# A nanobody against a Bacillaceae nucleotidyltransferase domain

A histidine projects from a strand of the target, a nucleotidyltransferase domain-containing protein from Bacillaceae, offering both a flat ring to lean on and nitrogens for hydrogen bonding. Hydrophobic and acidic side chains surround it, and the site continues across a loop to the end of a helix. The binder is a nanobody of 117 residues.

Target sequence: MNHVDQIIQSISSLNFVCTVDIVGSHSNDTNDKYSDVDLVVHVLDEPADKALLRISYFLCEKYSPLWYDYANSLMPNKFLVSMYFENTTPFKFIDIGIINNEAQFYNKDDFKNDKWIHLMKLWVMNFKYYVRKSERFESSFNNMMASAGINDFKNHADGFKKLLNVLSTKESINKKNLWLLYNEYQIHKHLY

Starting nanobody: QLQLVESGGGLVQAGGSMRLSCAASGFTSISAWGWHRQAPGKQRELVAKINSYYIYYDDSVKGRFTISRDNTKNTVYLQMNSLKVEDTAVYYCAAVIVRGDSSNRYWGQGTQVTVSS

This is the structural model for those sequences.
Amino acid sequence: MNHVDQIIQSISSLNFVCTVDIVGSHSNDTNDKYSDVDLVVHVLDEPADKALLRISYFLCEKYSPLWYDYANSLMPNKFLVSMYFENTTPFKFIDIGIINNEAQFYNKDDFKNDKWIHLMKLWVMNFKYYVRKSERFESSFNNMMASAGINDFKNHADGFKKLLNVLSTKESINKKNLWLLYNEYQIHKHLY
Amino acid sequence: QLQLVESGGGLVQAGGSMRLSCAASGFTSISAWGWHRQAPGKQRELVAKINSYYIYYDDSVKGRFTISRDNTKNTVYLQMNSLKVEDTAVYYCAAVIVRGDSSNRYWGQGTQVTVSS
Repeated sequence: MNHVDQIIQSISSLNFVCTVDIVGSHSNDTNDKYSDVDLVVHVLDEPADKALLRISYFLCEKYSPLWYDYANSLMPNKFLVSMYFENTTPFKFIDIGIINNEAQFYNKDDFKNDKWIHLMKLWVMNFKYYVRKSERFESSFNNMMASAGINDFKNHADGFKKLLNVLSTKESINKKNLWLLYNEYQIHKHLY
Repeated sequence: QLQLVESGGGLVQAGGSMRLSCAASGFTSISAWGWHRQAPGKQRELVAKINSYYIYYDDSVKGRFTISRDNTKNTVYLQMNSLKVEDTAVYYCAAVIVRGDSSNRYWGQGTQVTVSS
């Protein structure tokens, strides 16, 4: 049983979870080391905000992910957490989204992110955009650098490096994960 | 017509066994099944559930009850062994249908299980 299947089985063991789907598992798109795993958790007897918190706590207790980050800027009725569990590539994290079709008031105030973990997730996302030459890259990169308070960088590669250096000073950042990001940066900065 | 039809309930002595069945008609695919029960004056509670990844049992029934399914017949079963008076309730089957990014749960009519001492 692979790690993703173990996570799905664990989520399914919770009494309020009906079923879990992998989004895009039937696509012809090739997974690479930058591809995310997207899970959709169907819940009927629990408000989506509470379900996400309970799933997050459960997975943190069971697997001790190296980091997690809530996607609080999504549409008000969308609830998602990103989690990274130790594996060979830091660019492949799991997105866990909740679907609940019942009309309810939803509250995101309890979804607390660490600023530096959030910026590290943005670093990972923007590095994927950079490598893939995404049209979203320029705007997303500039927003990340502004959020990090980094205004003086020579080029994109320098910006990525400066943010990694800032992250290296933060207690909340797992240093093994950071080292893996730095290694991937070194490989690709020479290609551009 | 979308229907869940339960069968197998009735009266049984404490320590006895009973098997409930629930057949779905009008459904093409069922993503998950559940058995719930409701004792008089109490809220409906989850007893067992099954999907492709996991079988869940409430602690009060672990080791005594077994949920199983037959996907070719669109049927779920609940084998109840070592029955206790506190197992007395109306038992409801539930079926969950996933359609795209939405899901709905459908309920059976319920079947009475009465466990006498």

All structures and outcomes here are computed rather than measured, with each effect drawn from a comparison of predicted interfaces. Numbering runs sequentially along each chain and follows no antibody scheme. Each design is made from the parent sequence, meaning the best one so far.

In the starting model, the binder's CDR2 loop meets the target's helix and the segment after it, while framework residue Leu46 touches target Asn15. CDR3 lies over the histidine, target His42, and its neighbours.

## The histidine and the helix

The first design changes binder valine 98 to tyrosine. This CDR3 valine rests against target His42. With tyrosine in place, predicted binding is weaker than for the parent sequence. No reliable bound arrangement emerges, so new contacts cannot be assigned, but a large ring plausibly crowds a space that accommodates valine.

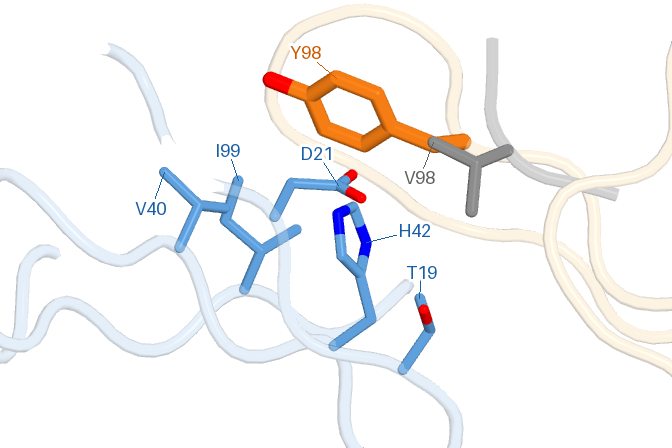
Valine 98 to tyrosine, with the old side chain in gray, the new one in orange, and target Thr19, Asp21, Val40, His42 and Ile99 in blue. Each close-up shows one of several predicted models, with close polar atoms joined by dashes; only those that persist from model to model count as bonds in the text.

In CDR2, tyrosine 54 to isoleucine replaces a ring lying along Gln9, Ser12 and Ser13 of the target helix. With isoleucine installed, the nanobody is expected to be an inferior binder. Its placement becomes uncertain. Isoleucine branches right beside the backbone, and that shape may sit awkwardly in this loop or against the helix.

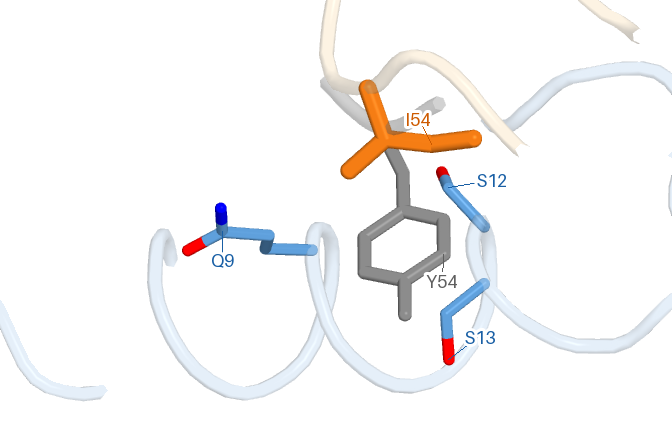
Tyrosine 54 to isoleucine, beside target Gln9, Ser12 and Ser13.

The next design combines tyrosine 53 to asparagine with valine 96 to isoleucine. Binder Tyr53 touches target Ile8, and binder Val96 sits against target Cys18 and Leu44. The short version for this pair: likely worse binding. The model settles on no dependable complex. Lost hydrophobic cover for Ile8 or extra bulk near Cys18 could be responsible, and the two cannot be separated.

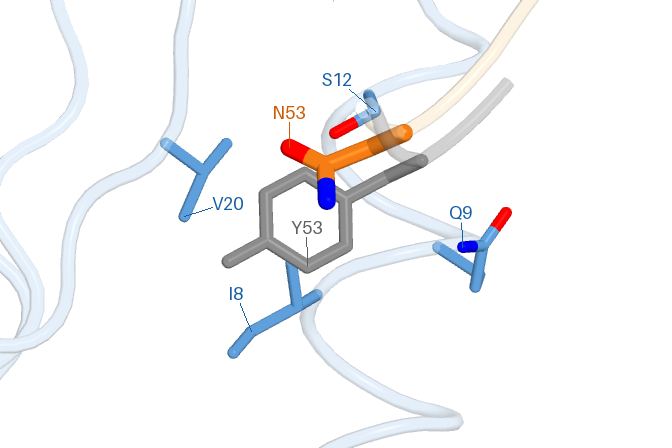
Tyrosine 53 to asparagine, with target Ile8, Gln9, Ser12 and Val20.

Lysine 49 to tyrosine comes together with tyrosine 54 to glutamine. Binder Lys49 hydrogen-bonds to the backbone of target Ser12, Leu14 and Val17, close to where Tyr54 meets the helix. Benchmarked against the parent sequence, this variant ranks lower for predicted binding, and its position on the target is unresolved. An ammonium group suits the free carbonyls at the end of a helix, so losing it may be costly, though the glutamine could also contribute.

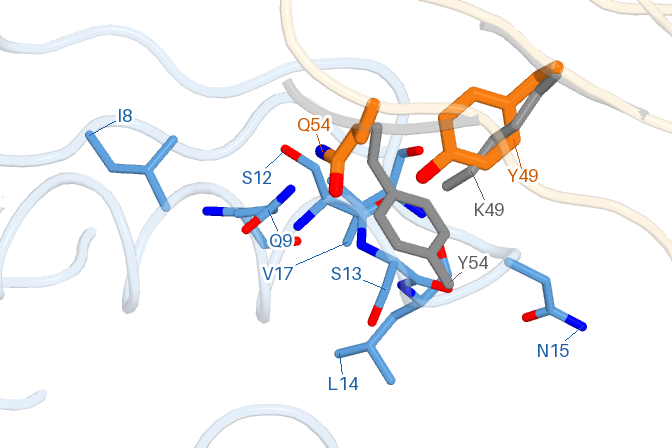
Lysine 49 to tyrosine and tyrosine 54 to glutamine, laid onto the earlier design's pose, with target Ile8, Gln9, Ser12, Ser13, Leu14, Asn15 and Val17.

## Charged and polar surfaces of the site

Arginine 105 to alanine shortens a CDR3 side chain that lies against target Leu44 and forms a salt bridge with target Asp45. If this change is made, binding is predicted to be poorer. There is no trustworthy structure to inspect, but alanine has neither the charge to pair with aspartate nor arginine's long stem to cover leucine, which probably explains the loss.

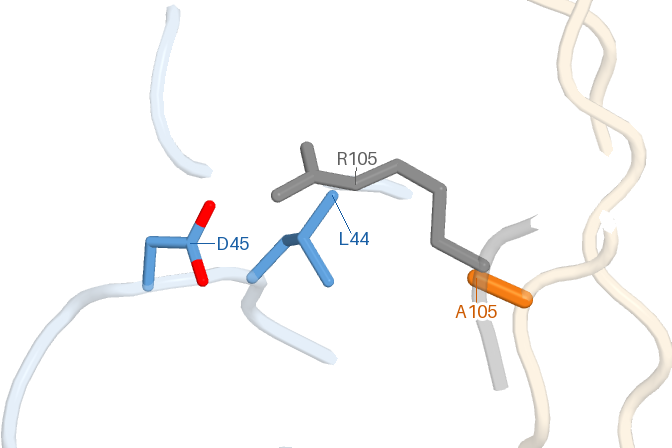
Arginine 105 to alanine, with target Leu44 and Asp45.

Valine 98 to histidine returns to the binder's contact with target His42. With histidine in place, modelled binding is weaker than for the parent sequence. The complex is again poorly defined. Histidine is smaller than tyrosine yet also fares badly, suggesting that rings fit this position less well than a compact, branched side chain.

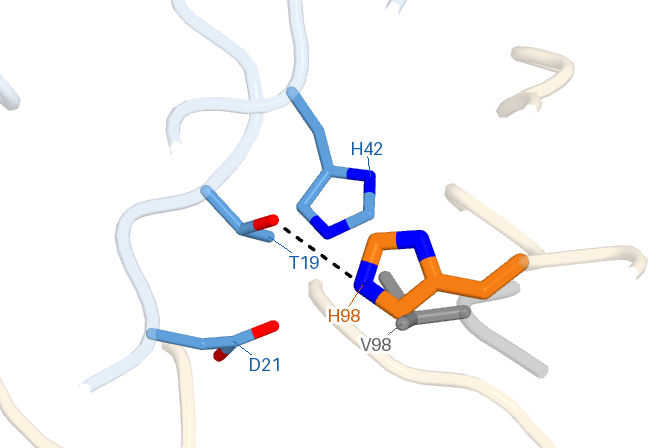
Valine 98 to histidine, near target Thr19, Asp21 and His42.

Tyrosine 54 to phenylalanine removes only the hydroxyl from the ring beside target Gln9, Ser12 and Ser13. With phenylalanine installed, the nanobody is predicted to be a roughly equivalent binder. The ring keeps both serines but no longer reaches Gln9, so the hydroxyl and that contact appear dispensable. The change is not carried forward.

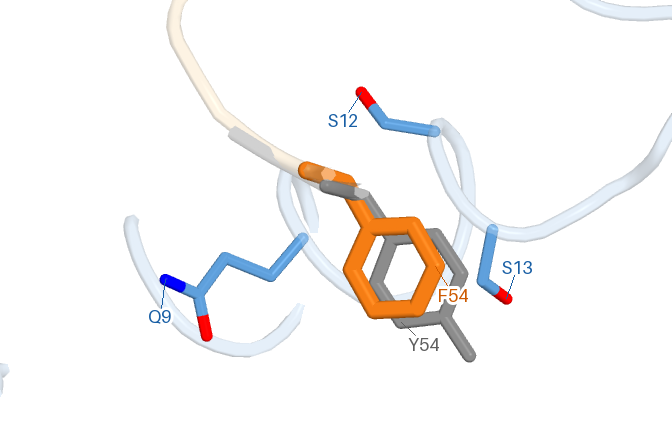
Tyrosine 54 to phenylalanine, with target Gln9, Ser12 and Ser13.

Tyrosine 54 to glutamine is now paired with tyrosine 56 to lysine, replacing the binder's rings on the helix and on target Asn15, respectively. In short, the prediction is worse binding. No convincing docked arrangement results. Two flexible polar chains may give CDR2 a less well-formed surface, but neither change can be blamed individually.

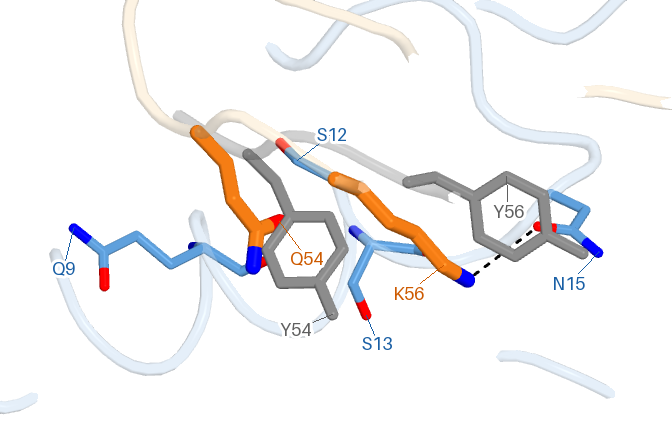
Tyrosine 54 to glutamine and tyrosine 56 to lysine, with target Gln9, Ser12, Ser13 and Asn15.

Valine 98 to threonine exchanges a methyl for a hydroxyl in the binder side chain next to target His42. Compared with the parent sequence, this variant ranks higher for predicted binding. Thr98 stays against His42 and adds a hydrogen bond to target Asp21. Threonine has nearly the shape of valine, so it probably preserves the fit while giving the carboxylate a donor. This design becomes the parent sequence.

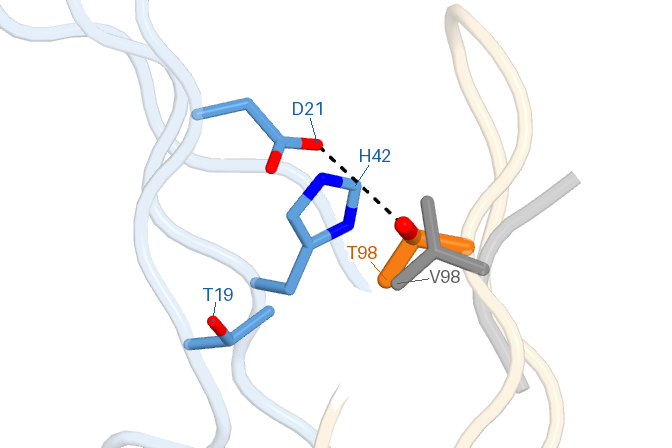
Valine 98 to threonine, with target Thr19, Asp21 and His42.

## Hydrophobic surfaces on the helix and strands

Tyrosine 53 to isoleucine alters the binder residue that covers target Ile8. If this change is made, binding is expected to be far poorer. The nanobody can no longer be placed with confidence. Hydrophobic character alone seems insufficient here, perhaps because isoleucine lacks the reach and flat face of tyrosine.

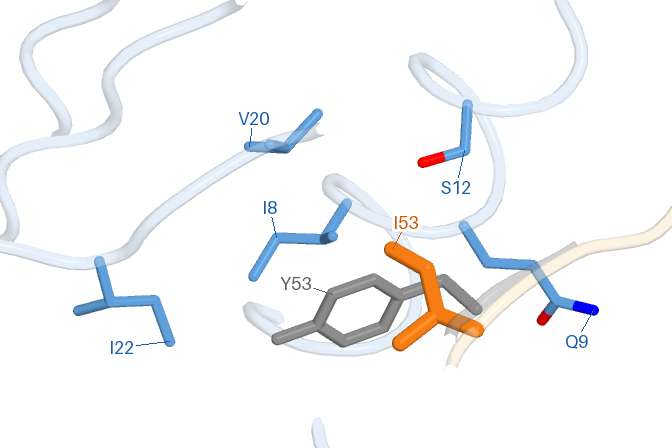
Tyrosine 53 to isoleucine, laid onto the earlier design's pose, with target Ile8, Gln9, Ser12, Val20 and Ile22.

In CDR3, aspartate 101 to tyrosine replaces a residue that only grazes target Ile99. With tyrosine in place, computed binding is stronger than for the parent sequence. Binder Tyr101 spreads over target Val23, Val40 and Ile99. These aliphatic side chains offer little to a short, charged aspartate, whereas a ring can shield them from water, the likely source of the gain. Tyr101 joins Thr98 in the parent sequence.

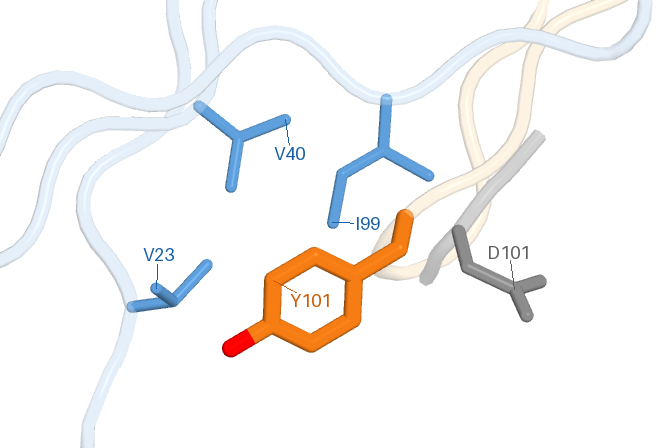
Aspartate 101 to tyrosine, with target Val23, Val40 and Ile99.

Next door, glycine 100 to phenylalanine adds a side chain where the binder makes only glancing contact with target Asp21, Val40 and His42. With this ring installed, the nanobody is predicted to be an inferior binder. Phe100 merely brushes His42, and binder Tyr101 loses its contact with target Val23. The added bulk, or the loss of glycine's flexibility, may shift the loop.

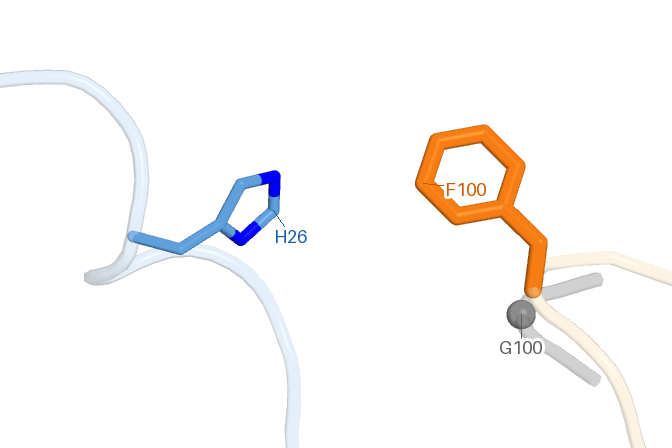
Glycine 100 to phenylalanine, shown with target His26.

Tyrosine 56 to histidine is combined with valine 96 to leucine. The binder's tyrosine leans on target Asn15, and its valine on target Cys18 and Leu44. The prediction, in brief: much worse binding. His56 still meets Asn15, while Leu96 keeps Cys18 but trades Leu44 for target His42. Leucine may disturb the seating of CDR3, although these modest shifts do not explain so large a drop, and neither change is tested alone.

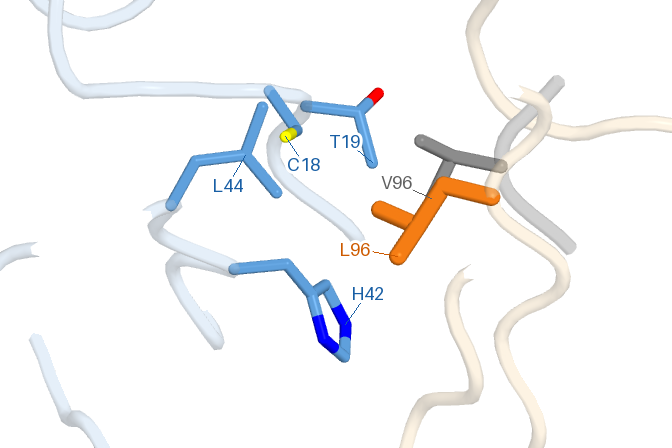
Valine 96 to leucine, with target Cys18, Thr19, His42 and Leu44.

Glycine 100 to leucine puts an aliphatic group at the binder position that skims target Asp21, Val40 and His42. Set against the parent sequence, the variant ranks lower for modelled binding. Leu100 reaches target Val23, but binder Tyr101 gives up that same contact. Both replacements for glycine thus cost the neighbouring ring part of its footing, suggesting that glycine helps by leaving it room or letting the loop turn.

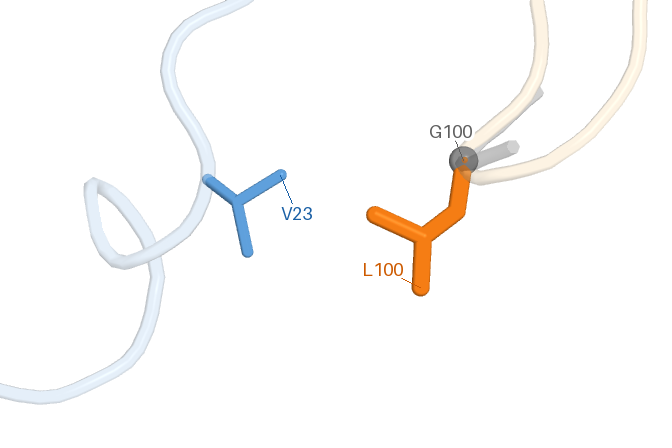
Glycine 100 to leucine, beside target Val23.

## CDR2 along the helix and its adjoining loop

Tyrosine 56 to glutamine replaces the binder ring resting on target Asn15. If this change is made, binding is predicted to be poorer. Gln56 still touches Asn15 and gains a hydrogen bond to the backbone of target Ser13. However, binder Lys49 loses both the packing and the backbone hydrogen bond that it makes with Asn15 in the current parent sequence. The new bond apparently fails to repay the loss of the ring and the rearrangement around it.

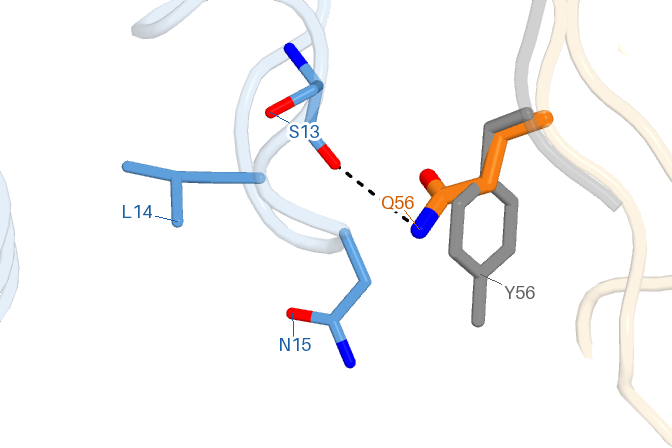
Tyrosine 56 to glutamine, with target Ser13, Leu14 and Asn15.

Tyrosine 53 to leucine changes a binder residue that now contacts both Ile8 and Gln9 of the target. With leucine in place, predicted binding is far weaker than for the parent sequence, and no credible binding geometry is found. Leucine branches farther from the backbone than isoleucine yet suffers a similarly large loss. The missing feature is therefore probably tyrosine's ring, its hydroxyl, or both.

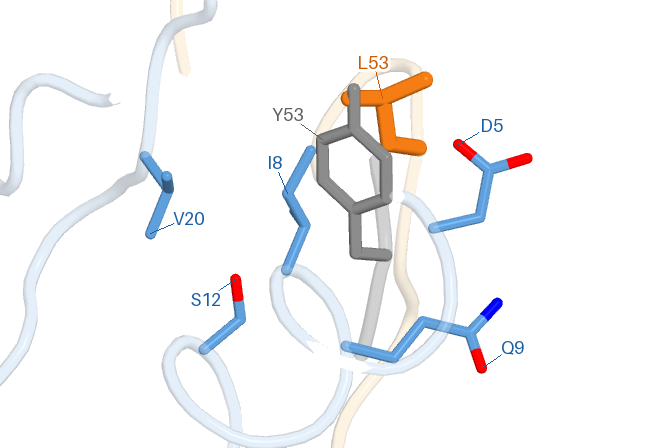
Tyrosine 53 to leucine, with target Asp5, Ile8, Gln9, Ser12 and Val20.

Tyrosine 54 to alanine is made together with serine 103 to alanine in CDR3. In the parent sequence, binder Tyr54 lies on target Ser12 and Ser13. Binder Ser103 touches target His42, though without the hydrogen bond seen in the starting model. With both alanines installed, the nanobody is expected to be a superior binder, and both changes are kept.

Each alanine retains its predecessor's packing partners, and the binder readjusts around target Ser12. Lys49 regains a hydrogen bond to that serine's backbone, Asn51 switches its bond from the side chain to the backbone, and Tyr53 now leans on the serine too. Lys49 also releases target Asn15, so that contact seems inessential. A smaller residue 54 may let CDR2 settle more snugly against the helix, but the gain cannot be assigned to either alanine alone.

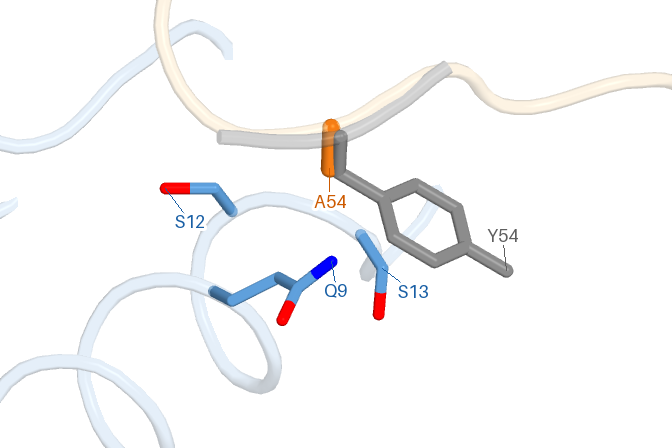
Tyrosine 54 to alanine, with target Gln9, Ser12 and Ser13.

## The interface as a whole

The best design carries four changes: tyrosine 54 to alanine, valine 98 to threonine, aspartate 101 to tyrosine and serine 103 to alanine. Its predicted binding is far better than that of the starting nanobody, and confidence in its modelled interface is moderate.

Final nanobody: QLQLVESGGGLVQAGGSMRLSCAASGFTSISAWGWHRQAPGKQRELVAKINSYAIYYDDSVKGRFTISRDNTKNTVYLQMNSLKVEDTAVYYCAAVITRGYSANRYWGQGTQVTVSS

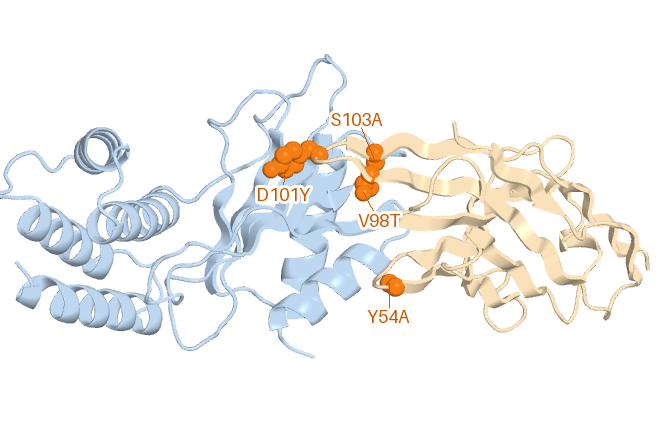
The whole final complex, with the target in pale blue, the binder in pale orange and the side chains that differ from the start as orange spheres.

Along the target's helix and adjoining loop, the predictions favor tyrosine at binder position 53, covering target Ile8 and Ser12, and tyrosine at 56, against target Asn15. The best design also keeps binder Lys49 and Asn51 as hydrogen-bond partners for the target backbone, although Lys49 is changed only in a pair and Asn51 is never varied. Position 54 accepts tyrosine, phenylalanine or, alongside Ala103, alanine.

Over the strands, they favor a compact hydrogen-bond donor at binder position 98, where threonine engages target Asp21 and His42. They also favor an aromatic ring at 101 to cover target Val23, Val40 and Ile99, with glycine before it at 100. A long, positive side chain at 105 suits target Leu44 and Asp45, while binder Val96 and a small residue at 103 complete the packing.

The predictions argue against aliphatic replacements at binder position 53, isoleucine at 54, glutamine at 56, rings at 98, bulk at 100 and truncation of Arg105. Glutamine at 54 and larger residues at 96 are also suspect, though only from paired changes. On this target, a new contact appears to help most when it leaves the neighbouring side chains in place.